# Nanobody design against a Verrucomicrobiota GRAM domain-containing protein

The target is a GRAM domain-containing protein from a Verrucomicrobiota bacterium, and the sequence used may represent just one of its domains. The site combines a short stretch of strand with the C-terminal helix and its tail, offering both hydrophobic and charged side chains.

Target sequence: MALSAGTLFVTSKRLLFNGESRNTSITLTKIVDGHVYSDCIRIEKSSGKPDLFSMNAAQARFVLSLVSVLKEQ

Starting nanobody: QVQLQESGGGLVMTGGSLRLSCAVSGRTSSLAVTAWFRQAPGKEREFVSGMTLSRGTTYSADSVKDRFTISRDKTKNTVYLQMNSLKPEDTAVYYCAASEFYDRSRRYKPSAYDYWGQGTQVTVSS

A model of the two together, with the target as the first chain:
Amino acid sequence: MALSAGTLFVTSKRLLFNGESRNTSITLTKIVDGHVYSDCIRIEKSSGKPDLFSMNAAQARFVLSLVSVLKEQ
Amino acid sequence: QVQLQESGGGLVMTGGSLRLSCAVSGRTSSLAVTAWFRQAPGKEREFVSGMTLSRGTTYSADSVKDRFTISRDKTKNTVYLQMNSLKPEDTAVYYCAASEFYDRSRRYKPSAYDYWGQGTQVTVSS
Repeated sequence: MALSAGTLFVTSKRLLFNGESRNTSITLTKIVDGHVYSDCIRIEKSSGKPDLFSMNAAQARFVLSLVSVLKEQ
Repeated sequence: QVQLQESGGGLVMTGGSLRLSCAVSGRTSSLAVTAWFRQAPGKEREFVSGMTLSRGTTYSADSVKDRFTISRDKTKNTVYLQMNSLKPEDTAVYYCAASEFYDRSRRYKPSAYDYWGQGTQVTVSS
């Protein structure tokens, strides 16, 4: 599992990562947990390995909060 | 980084009422959900009632949904469990729990919650 540079988008149904070396799409219903670190966010899914995305802690908290709110709908 | 402290437990007669409090401190703005669990001797910790902190949606176990109400006071960072029409089978240690992430499929499971209080005893006598 590797951190990579890129842009993370959050939609009503997905997390989308468009990176220099890879693109990732994760359906929000597949996300079962998330954790904030000083230099990344860790996304845990119903199956497969966790995904890590590079960002600072404030950004990570914002993303995690937004995902939680979207999942309440 | 989040601390939870329960209070308000005690001895109460069948049919009585009790209000539990959970004081929440630390990085409270990061929390997405709070919940109450309980554990009777020799039993698994079981879900009682929970509440999302953004929309305020509440959800409760079927066994308590008509008798227990979860609520909160944002100004005091305190979550409450109002327990009415208490029965001897409600006797347990009640725990306050919280998580920074909300997921509907896991919200009833203790493993979904990272922060826990030490618990407060509720004893309902005949």

All structures and binding effects here are model predictions, so experiments might show something different. Residues are numbered sequentially along each chain, without an antibody numbering scheme.

In the starting design, the binder's CDR3 spans target strand residues Val32 and Asp33 and the helix from Leu64 to Lys71. CDR2 meets target Glu72 in the tail, while CDR1 places Arg27 near the like-charged target Arg61. Every replacement is in the binder, and each candidate is made from and compared with the running best, initially the starting design.

## Phe101→Leu

Phe101 in CDR3 rests against target Ile31, Val32, Asp33, Leu64, Val67 and Lys71, bridging strand and helix. With leucine here, predicted binding is reduced, and phenylalanine stays. The candidate cannot be placed reliably on the target. Leucine is also hydrophobic, but may be too small to cover the same surface as the ring.

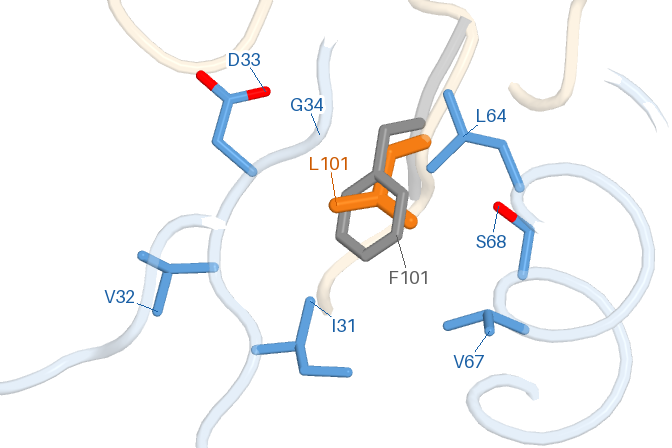
Phe101→Leu, with the old side chain in gray, the new one in orange and target residues, including Val32, Leu64 and Val67, in blue. These views use one predicted model apiece and draw its polar contacts as dashes; the text counts only contacts that most of the models share.

## Phe101→Tyr

This replacement adds a hydroxyl to the ring lying against target Val32, Leu64 and Val67. The candidate ranks far worse and is dropped. Its binding geometry is uncertain, but a largely hydrophobic site plausibly has neither room nor a hydrogen-bond partner for the hydroxyl.

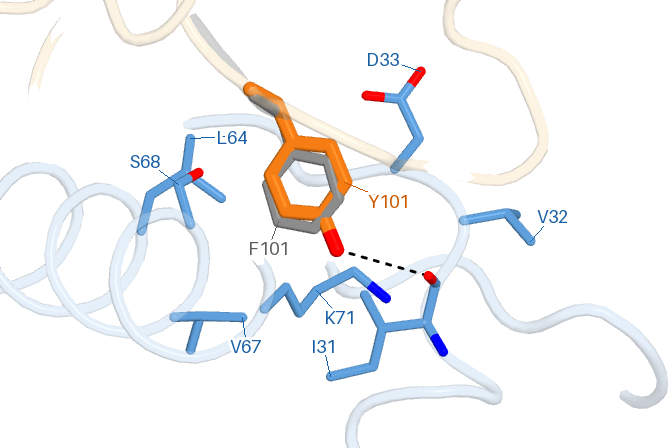
Phe101→Tyr among target Ile31, Val32, Leu64, Val67 and Lys71.

## Ser29→Asp, Arg55→His, Ser99→Ala and Tyr102→Phe

Ser29 in CDR1 and Ser99 in CDR3 make no consistent target contact. Arg55 in CDR2 and Tyr102 in CDR3 both touch target Glu72, and the tyrosine's backbone hydrogen-bonds to target Ser68. Predicted affinity is much lower, so none is kept. No dependable complex emerges, and since phenylalanine could make the same backbone bond, the earlier contacts offer no clear explanation.

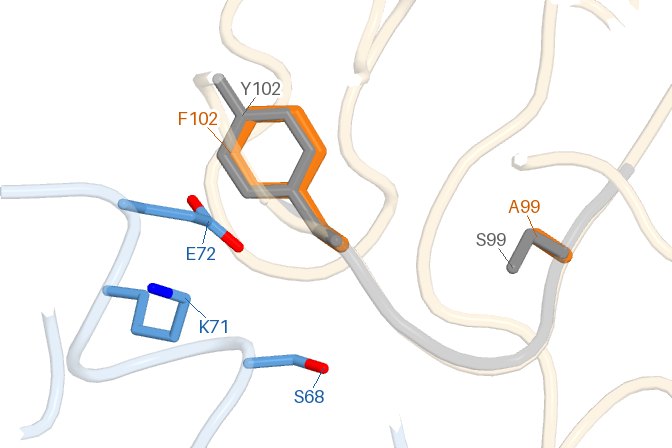
Tyr102→Phe and Ser99→Ala, shown with target Ser68, Lys71 and Glu72.

## Arg55→Ile, Thr57→Asn, Tyr102→Thr and Arg106→Lys

Binder Arg55 and Tyr102 lie against target Glu72, while Thr57 in CDR2 has no regular partner. Arg106 in CDR3 touches target Val32, hydrogen-bonds to its backbone and forms a salt bridge with target Asp33. The set is predicted to be severely damaging and is discarded. The new contacts are unresolved. Lysine keeps the charge but lacks arginine's broad hydrogen-bonding group, one of several possible causes.

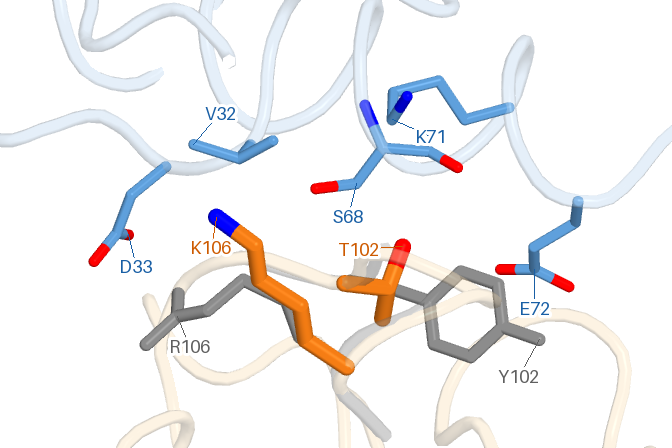
Tyr102→Thr and Arg106→Lys, overlaid on the earlier pose with target Val32, Asp33, Ser68 and Glu72.

## Thr34→Val, Thr57→Arg, Asp103→Asn and Asp114→Ser

Neither Thr34 in CDR1 nor Thr57 engages the target steadily. In CDR3, Asp114 grazes target His35, and Asp103 touches target Val32 and forms a salt bridge with target Lys71. This candidate is expected to be a much weaker binder and is set aside. It has no trustworthy placement. Removing the charge that pairs with target Lys71 may contribute, though this set does not isolate it.

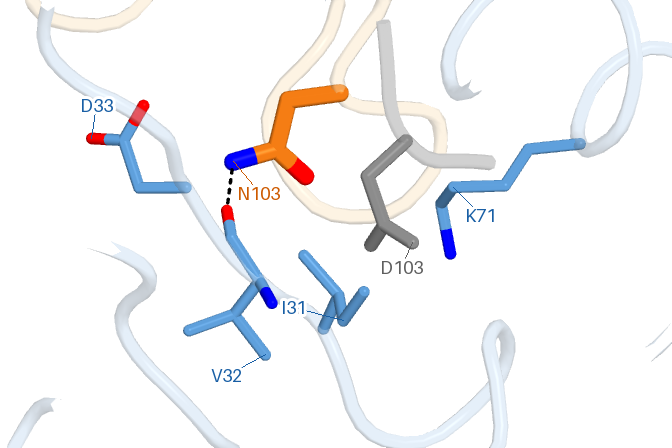
Asp103→Asn beside target Ile31, Val32, Asp33 and Lys71.

## Arg55→Tyr, Glu100→Asp, Asp103→Ala and Arg106→Phe

Binder Arg55 contacts target Glu72, and Glu100 in CDR3 brushes target Leu64 and Ser68. Binder Asp103 and Arg106 pair with target Lys71 and Asp33, respectively. Predicted binding is sharply reduced, leaving the running best unchanged. The modelled arrangement is unreliable, but alanine and phenylalanine cannot form those salt bridges, a likely part of the loss.

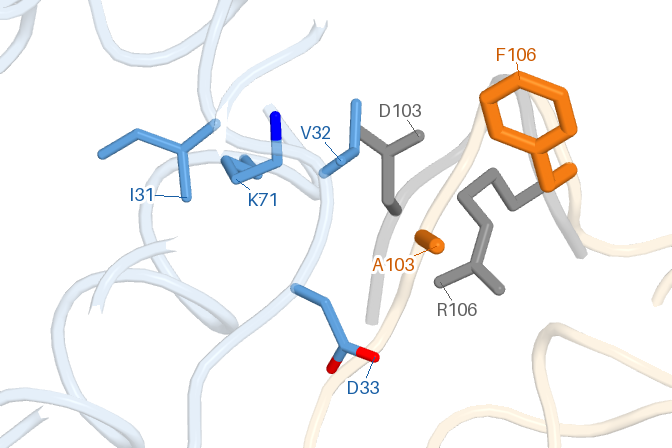
Arg106→Phe and Asp103→Ala, superimposed on the earlier pose with target Val32, Asp33 and Lys71.

## Arg27→Gln, Ala32→Asn, Ser54→Lys and Phe101→Asn

In CDR1, Arg27 lies against target Arg61 and Ala32 just reaches target Ser68. Ser54 in CDR2 skims target Val69 and Glu72, and Phe101 bridges the target's strand and helix. The combination ranks far worse and is not retained. Its contacts cannot be read with confidence. Trading the ring for a small polar amide probably outweighs any relief of repulsion at target Arg61.

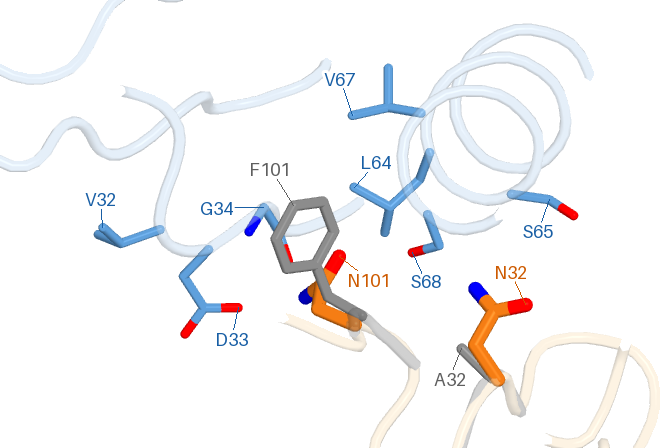
Phe101→Asn and Ala32→Asn, placed on the earlier pose with target Val32, Leu64, Val67 and Ser68.

## Thr57→Leu

Thr57 in CDR2 has no persistent contact with the target. Predicted binding is improved with leucine, and this candidate becomes the running best. Leu57 lightly touches target Glu72. The longer nonpolar side chain may extend the edge of the interface, although so faint a contact hardly explains the gain.

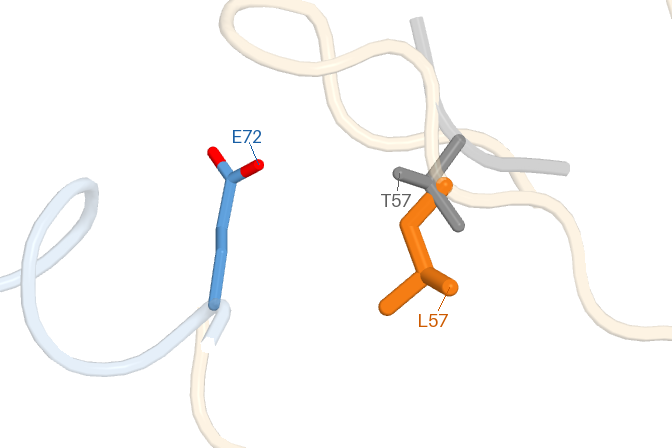
Thr57→Leu next to target Glu72.

## Arg106→Pro

In the running best, Arg106 rests on target Val32 and forms a salt bridge with target Asp33. Proline gives a much lower predicted affinity, so arginine stays. Pro106 only grazes target Val32 and the salt bridge is gone, although binder Leu57 now settles against target Glu72. The lost charge pair and packing are likely causes, and proline may also distort CDR3.

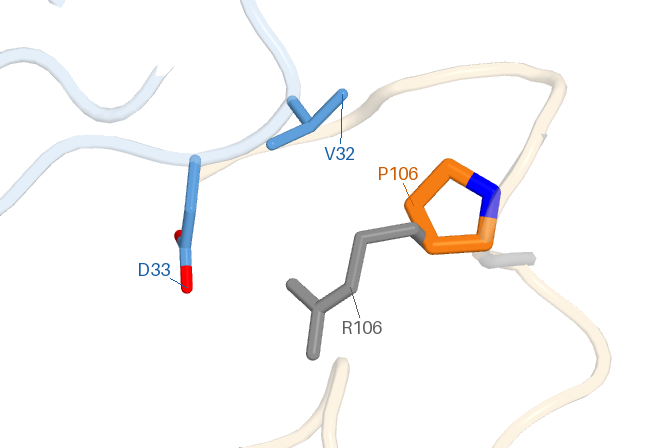
Arg106→Pro opposite target Val32 and Asp33.

## Arg55→Lys

Arg55 in CDR2 lies along target Glu72 and, in the running best, hydrogen-bonds to it through its own backbone. The replacement is predicted to be advantageous and is carried forward with Leu57. Lys55 preserves both contacts and adds a hydrogen bond to the backbone of target Glu72. The slimmer side chain may fit the tail better while keeping a positive charge near the glutamate.

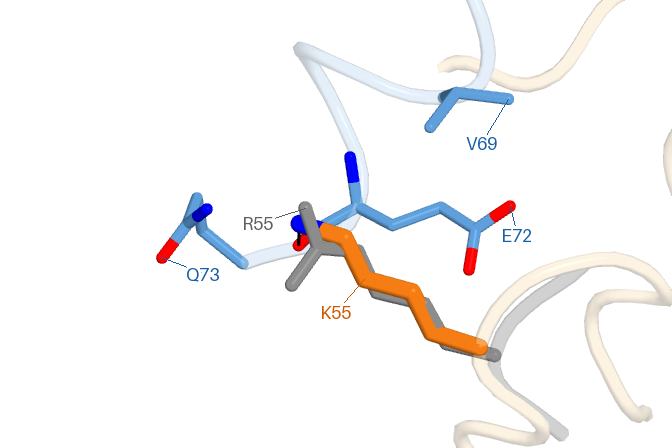
Arg55→Lys alongside target Val69, Glu72 and Gln73.

## Leu53→Pro, Leu57→Ile, Tyr102→Arg and Arg104→Ser

In CDR2, Leu53 brushes target Glu72 and Leu57 now rests on target Gln73. In CDR3, Tyr102 contacts target Ser68, Lys71 and Glu72, while Arg104 just reaches target Gln73. Predicted binding is greatly reduced, and the set is dropped. No convincing complex is obtained. Proline could reshape CDR2, or arginine at 102 could be repelled by target Lys71, but these effects cannot be separated.

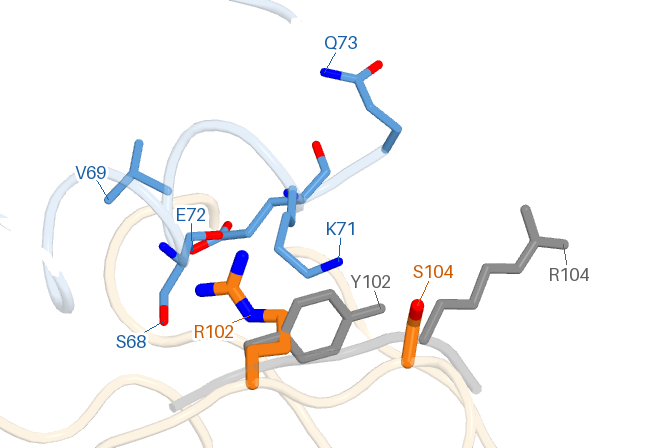
Tyr102→Arg and Arg104→Ser, overlaid on the earlier pose with target Ser68, Lys71, Glu72 and Gln73.

## Ser29→Leu, Ser30→Asp, Arg104→Lys and Tyr108→Arg

Ser29 and Ser30 in CDR1 and Tyr108 in CDR3 have no stable target partners, and Arg104 makes glancing contact with target Gln73. The candidate ranks better, so all four replacements enter the running best.

Asp30 now sits against target Arg61 and forms a salt bridge with it, and binder Tyr102 gains a hydrogen bond to the backbone of target Gln73. Binder Lys104 keeps the glancing contact, while Leu29 and Arg108 remain unengaged. Giving target Arg61 an acidic partner is a plausible reason for the gain, but the credit belongs to the set.

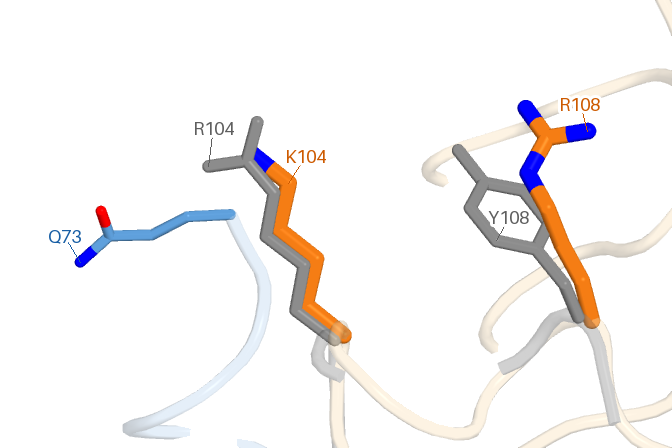
Arg104→Lys and Tyr108→Arg, shown with target Gln73.

## Gly56→Val

Gly56 in CDR2 makes only marginal contact with target Glu72. Valine is predicted to be highly damaging, and glycine is retained. The candidate's position on the target is uncertain. The loop may need a backbone shape that glycine adopts easily, or may lack room for a branched side chain.

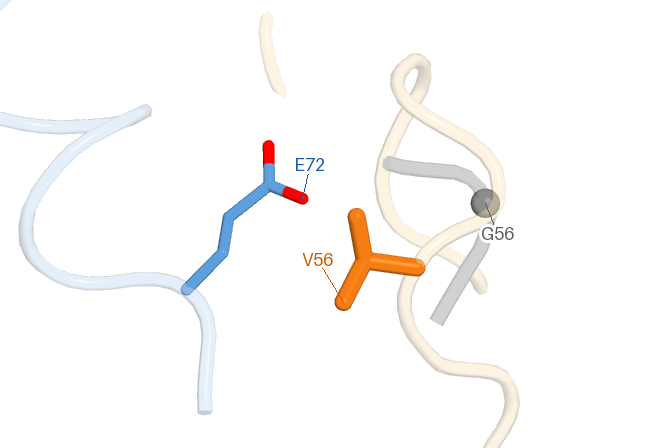
Gly56→Val, superimposed on the earlier pose near target Glu72.

## Asp30→Ser, Leu53→Phe, Phe101→Ser and Ser105→Asn

Binder Asp30 pairs with target Arg61, and Phe101 covers the hydrophobic patch around target Leu64. Binder Leu53 skims target Glu72, as Ser105 in CDR3 does target Val32. A far weaker binder is expected, and the running best stands. There are no dependable new contacts to inspect, but serine can supply neither the charge at 30 nor the bulk at 101, and both losses may matter.

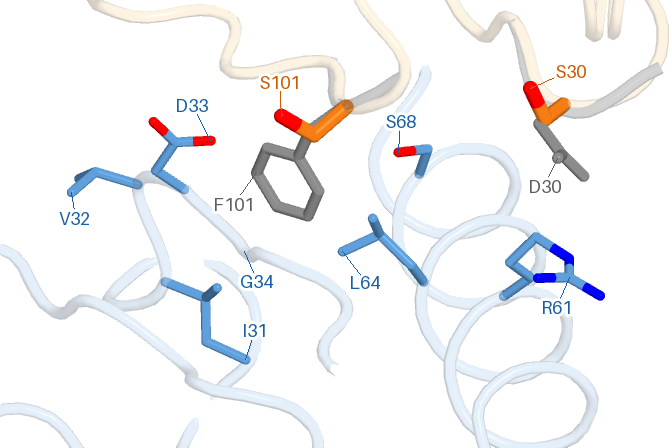
Phe101→Ser and Asp30→Ser, placed on the earlier pose with target Val32, Arg61 and Leu64.

## Asp30→Gln, Ser54→Trp, Lys55→Tyr and Phe101→Leu

Binder Asp30 engages target Arg61, Ser54 now rests on target Val69, Lys55 holds target Glu72, and Phe101 spans the strand and helix. This candidate ranks far worse and is discarded. Its binding mode is unresolved. Leucine at 101 already lowers predicted affinity alone in the starting design, and the lost charges or bulky tryptophan may add to that cost.

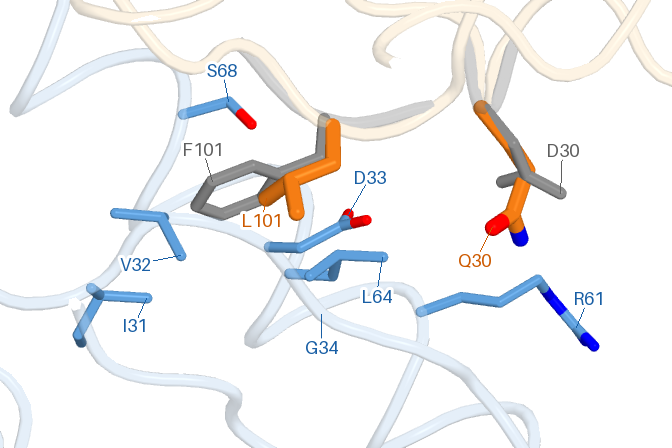
Phe101→Leu and Asp30→Gln, overlaid on the earlier pose with target Val32, Arg61 and Leu64.

## Asp103→Asn

Asp103 in CDR3 touches target Val32 and Lys71, forming a salt bridge with the lysine. Predicted affinity is much lower with asparagine, so aspartate stays. Asn103 still contacts target Val32 and gains a hydrogen bond to its backbone, but loses target Lys71. Because the two side chains are almost the same size, the result suggests that charge matters here and that a neutral hydrogen bond does not compensate.

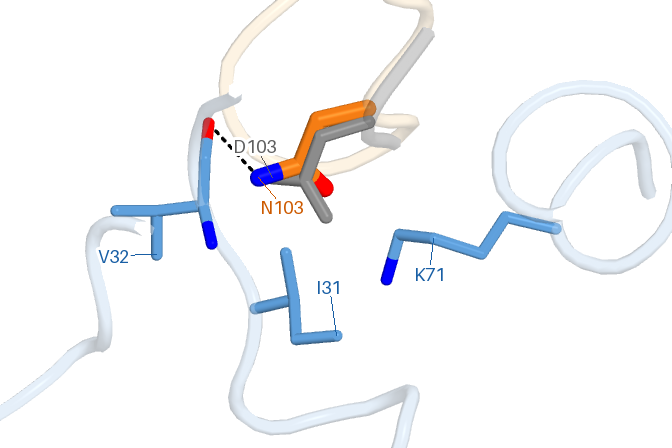
Asp103→Asn with target Ile31, Val32 and Lys71.

## Thr52→Ile, Leu53→Asp, Ser54→Asp and Ser105→Arg

In CDR2, Thr52 hydrogen-bonds to target Glu72, Leu53 brushes the same residue and Ser54 lies against target Val69. Binder Ser105 grazes target Val32. Together the replacements greatly reduce predicted binding, and none is kept. The complex cannot be modelled with confidence. Removing the threonine hydroxyl and adding acidic groups near target Glu72 would plausibly turn attraction into repulsion.

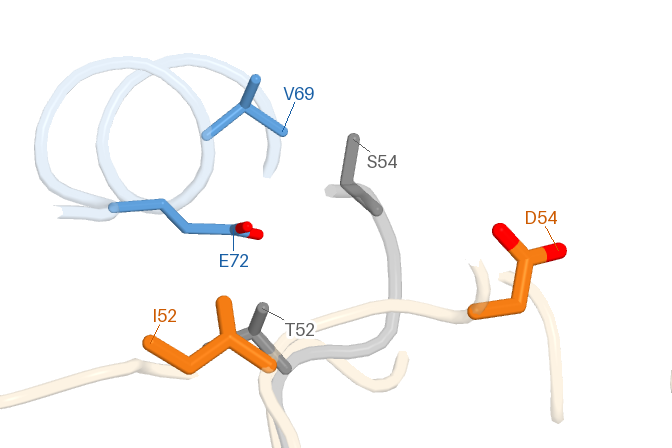
Thr52→Ile and Ser54→Asp, superimposed on the earlier pose with target Val69 and Glu72.

## The resulting design

The overall best carries Ser29→Leu, Ser30→Asp, Arg55→Lys, Thr57→Leu, Arg104→Lys and Tyr108→Arg. It ranks far better than the starting nanobody, and its interface is predicted with moderate confidence.

Final sequence: QVQLQESGGGLVMTGGSLRLSCAVSGRTLDLAVTAWFRQAPGKEREFVSGMTLSKGLTYSADSVKDRFTISRDKTKNTVYLQMNSLKPEDTAVYYCAASEFYDKSRRRKPSAYDYWGQGTQVTVSS

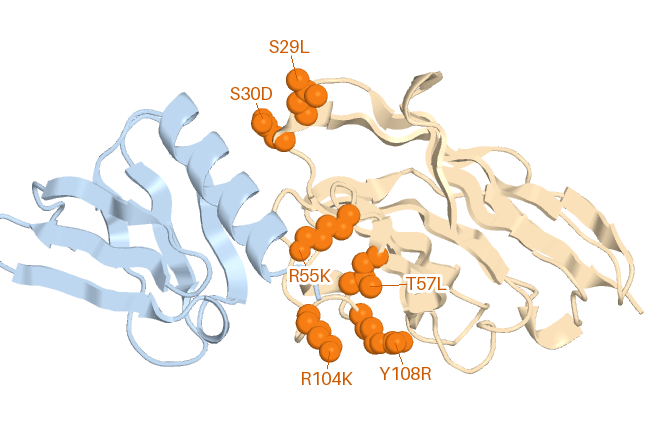
The whole final complex, with the target in pale blue, the binder in pale orange and side chains that differ from the start as orange spheres.

## What the predictions favor against this target

The predictions favor a CDR3 that combines hydrophobic packing with complementary charges. Binder position 101 prefers phenylalanine between the target's strand and helix, with leucine worse and tyrosine far worse. Aspartate at 103 pairs with target Lys71, and arginine at 106 with target Asp33. Single replacements support all three choices, although the only one at 106 is proline, which alters the backbone as well as the charge. Binder Tyr102 links the target's helix and tail, but is never changed alone.

In CDR2, the favored arrangement around target Glu72 and Gln73 is lysine at 55, glycine at 56 and leucine at 57, each supported by a single replacement. The extra hydrogen bond first seen with Lys55 is absent from the final complex, so that explanation remains tentative. Small hydroxyl-bearing residues at binder positions 52 and 54, and aspartate at 30 facing target Arg61, also appear suitable, on the weaker evidence of contacts and combined replacements.

The predictions argue against shrinking or adding polarity to binder Phe101, removing either CDR3 salt bridge, or putting a branched side chain at 56. Less directly, they also discourage acidic CDR2 residues beside target Glu72.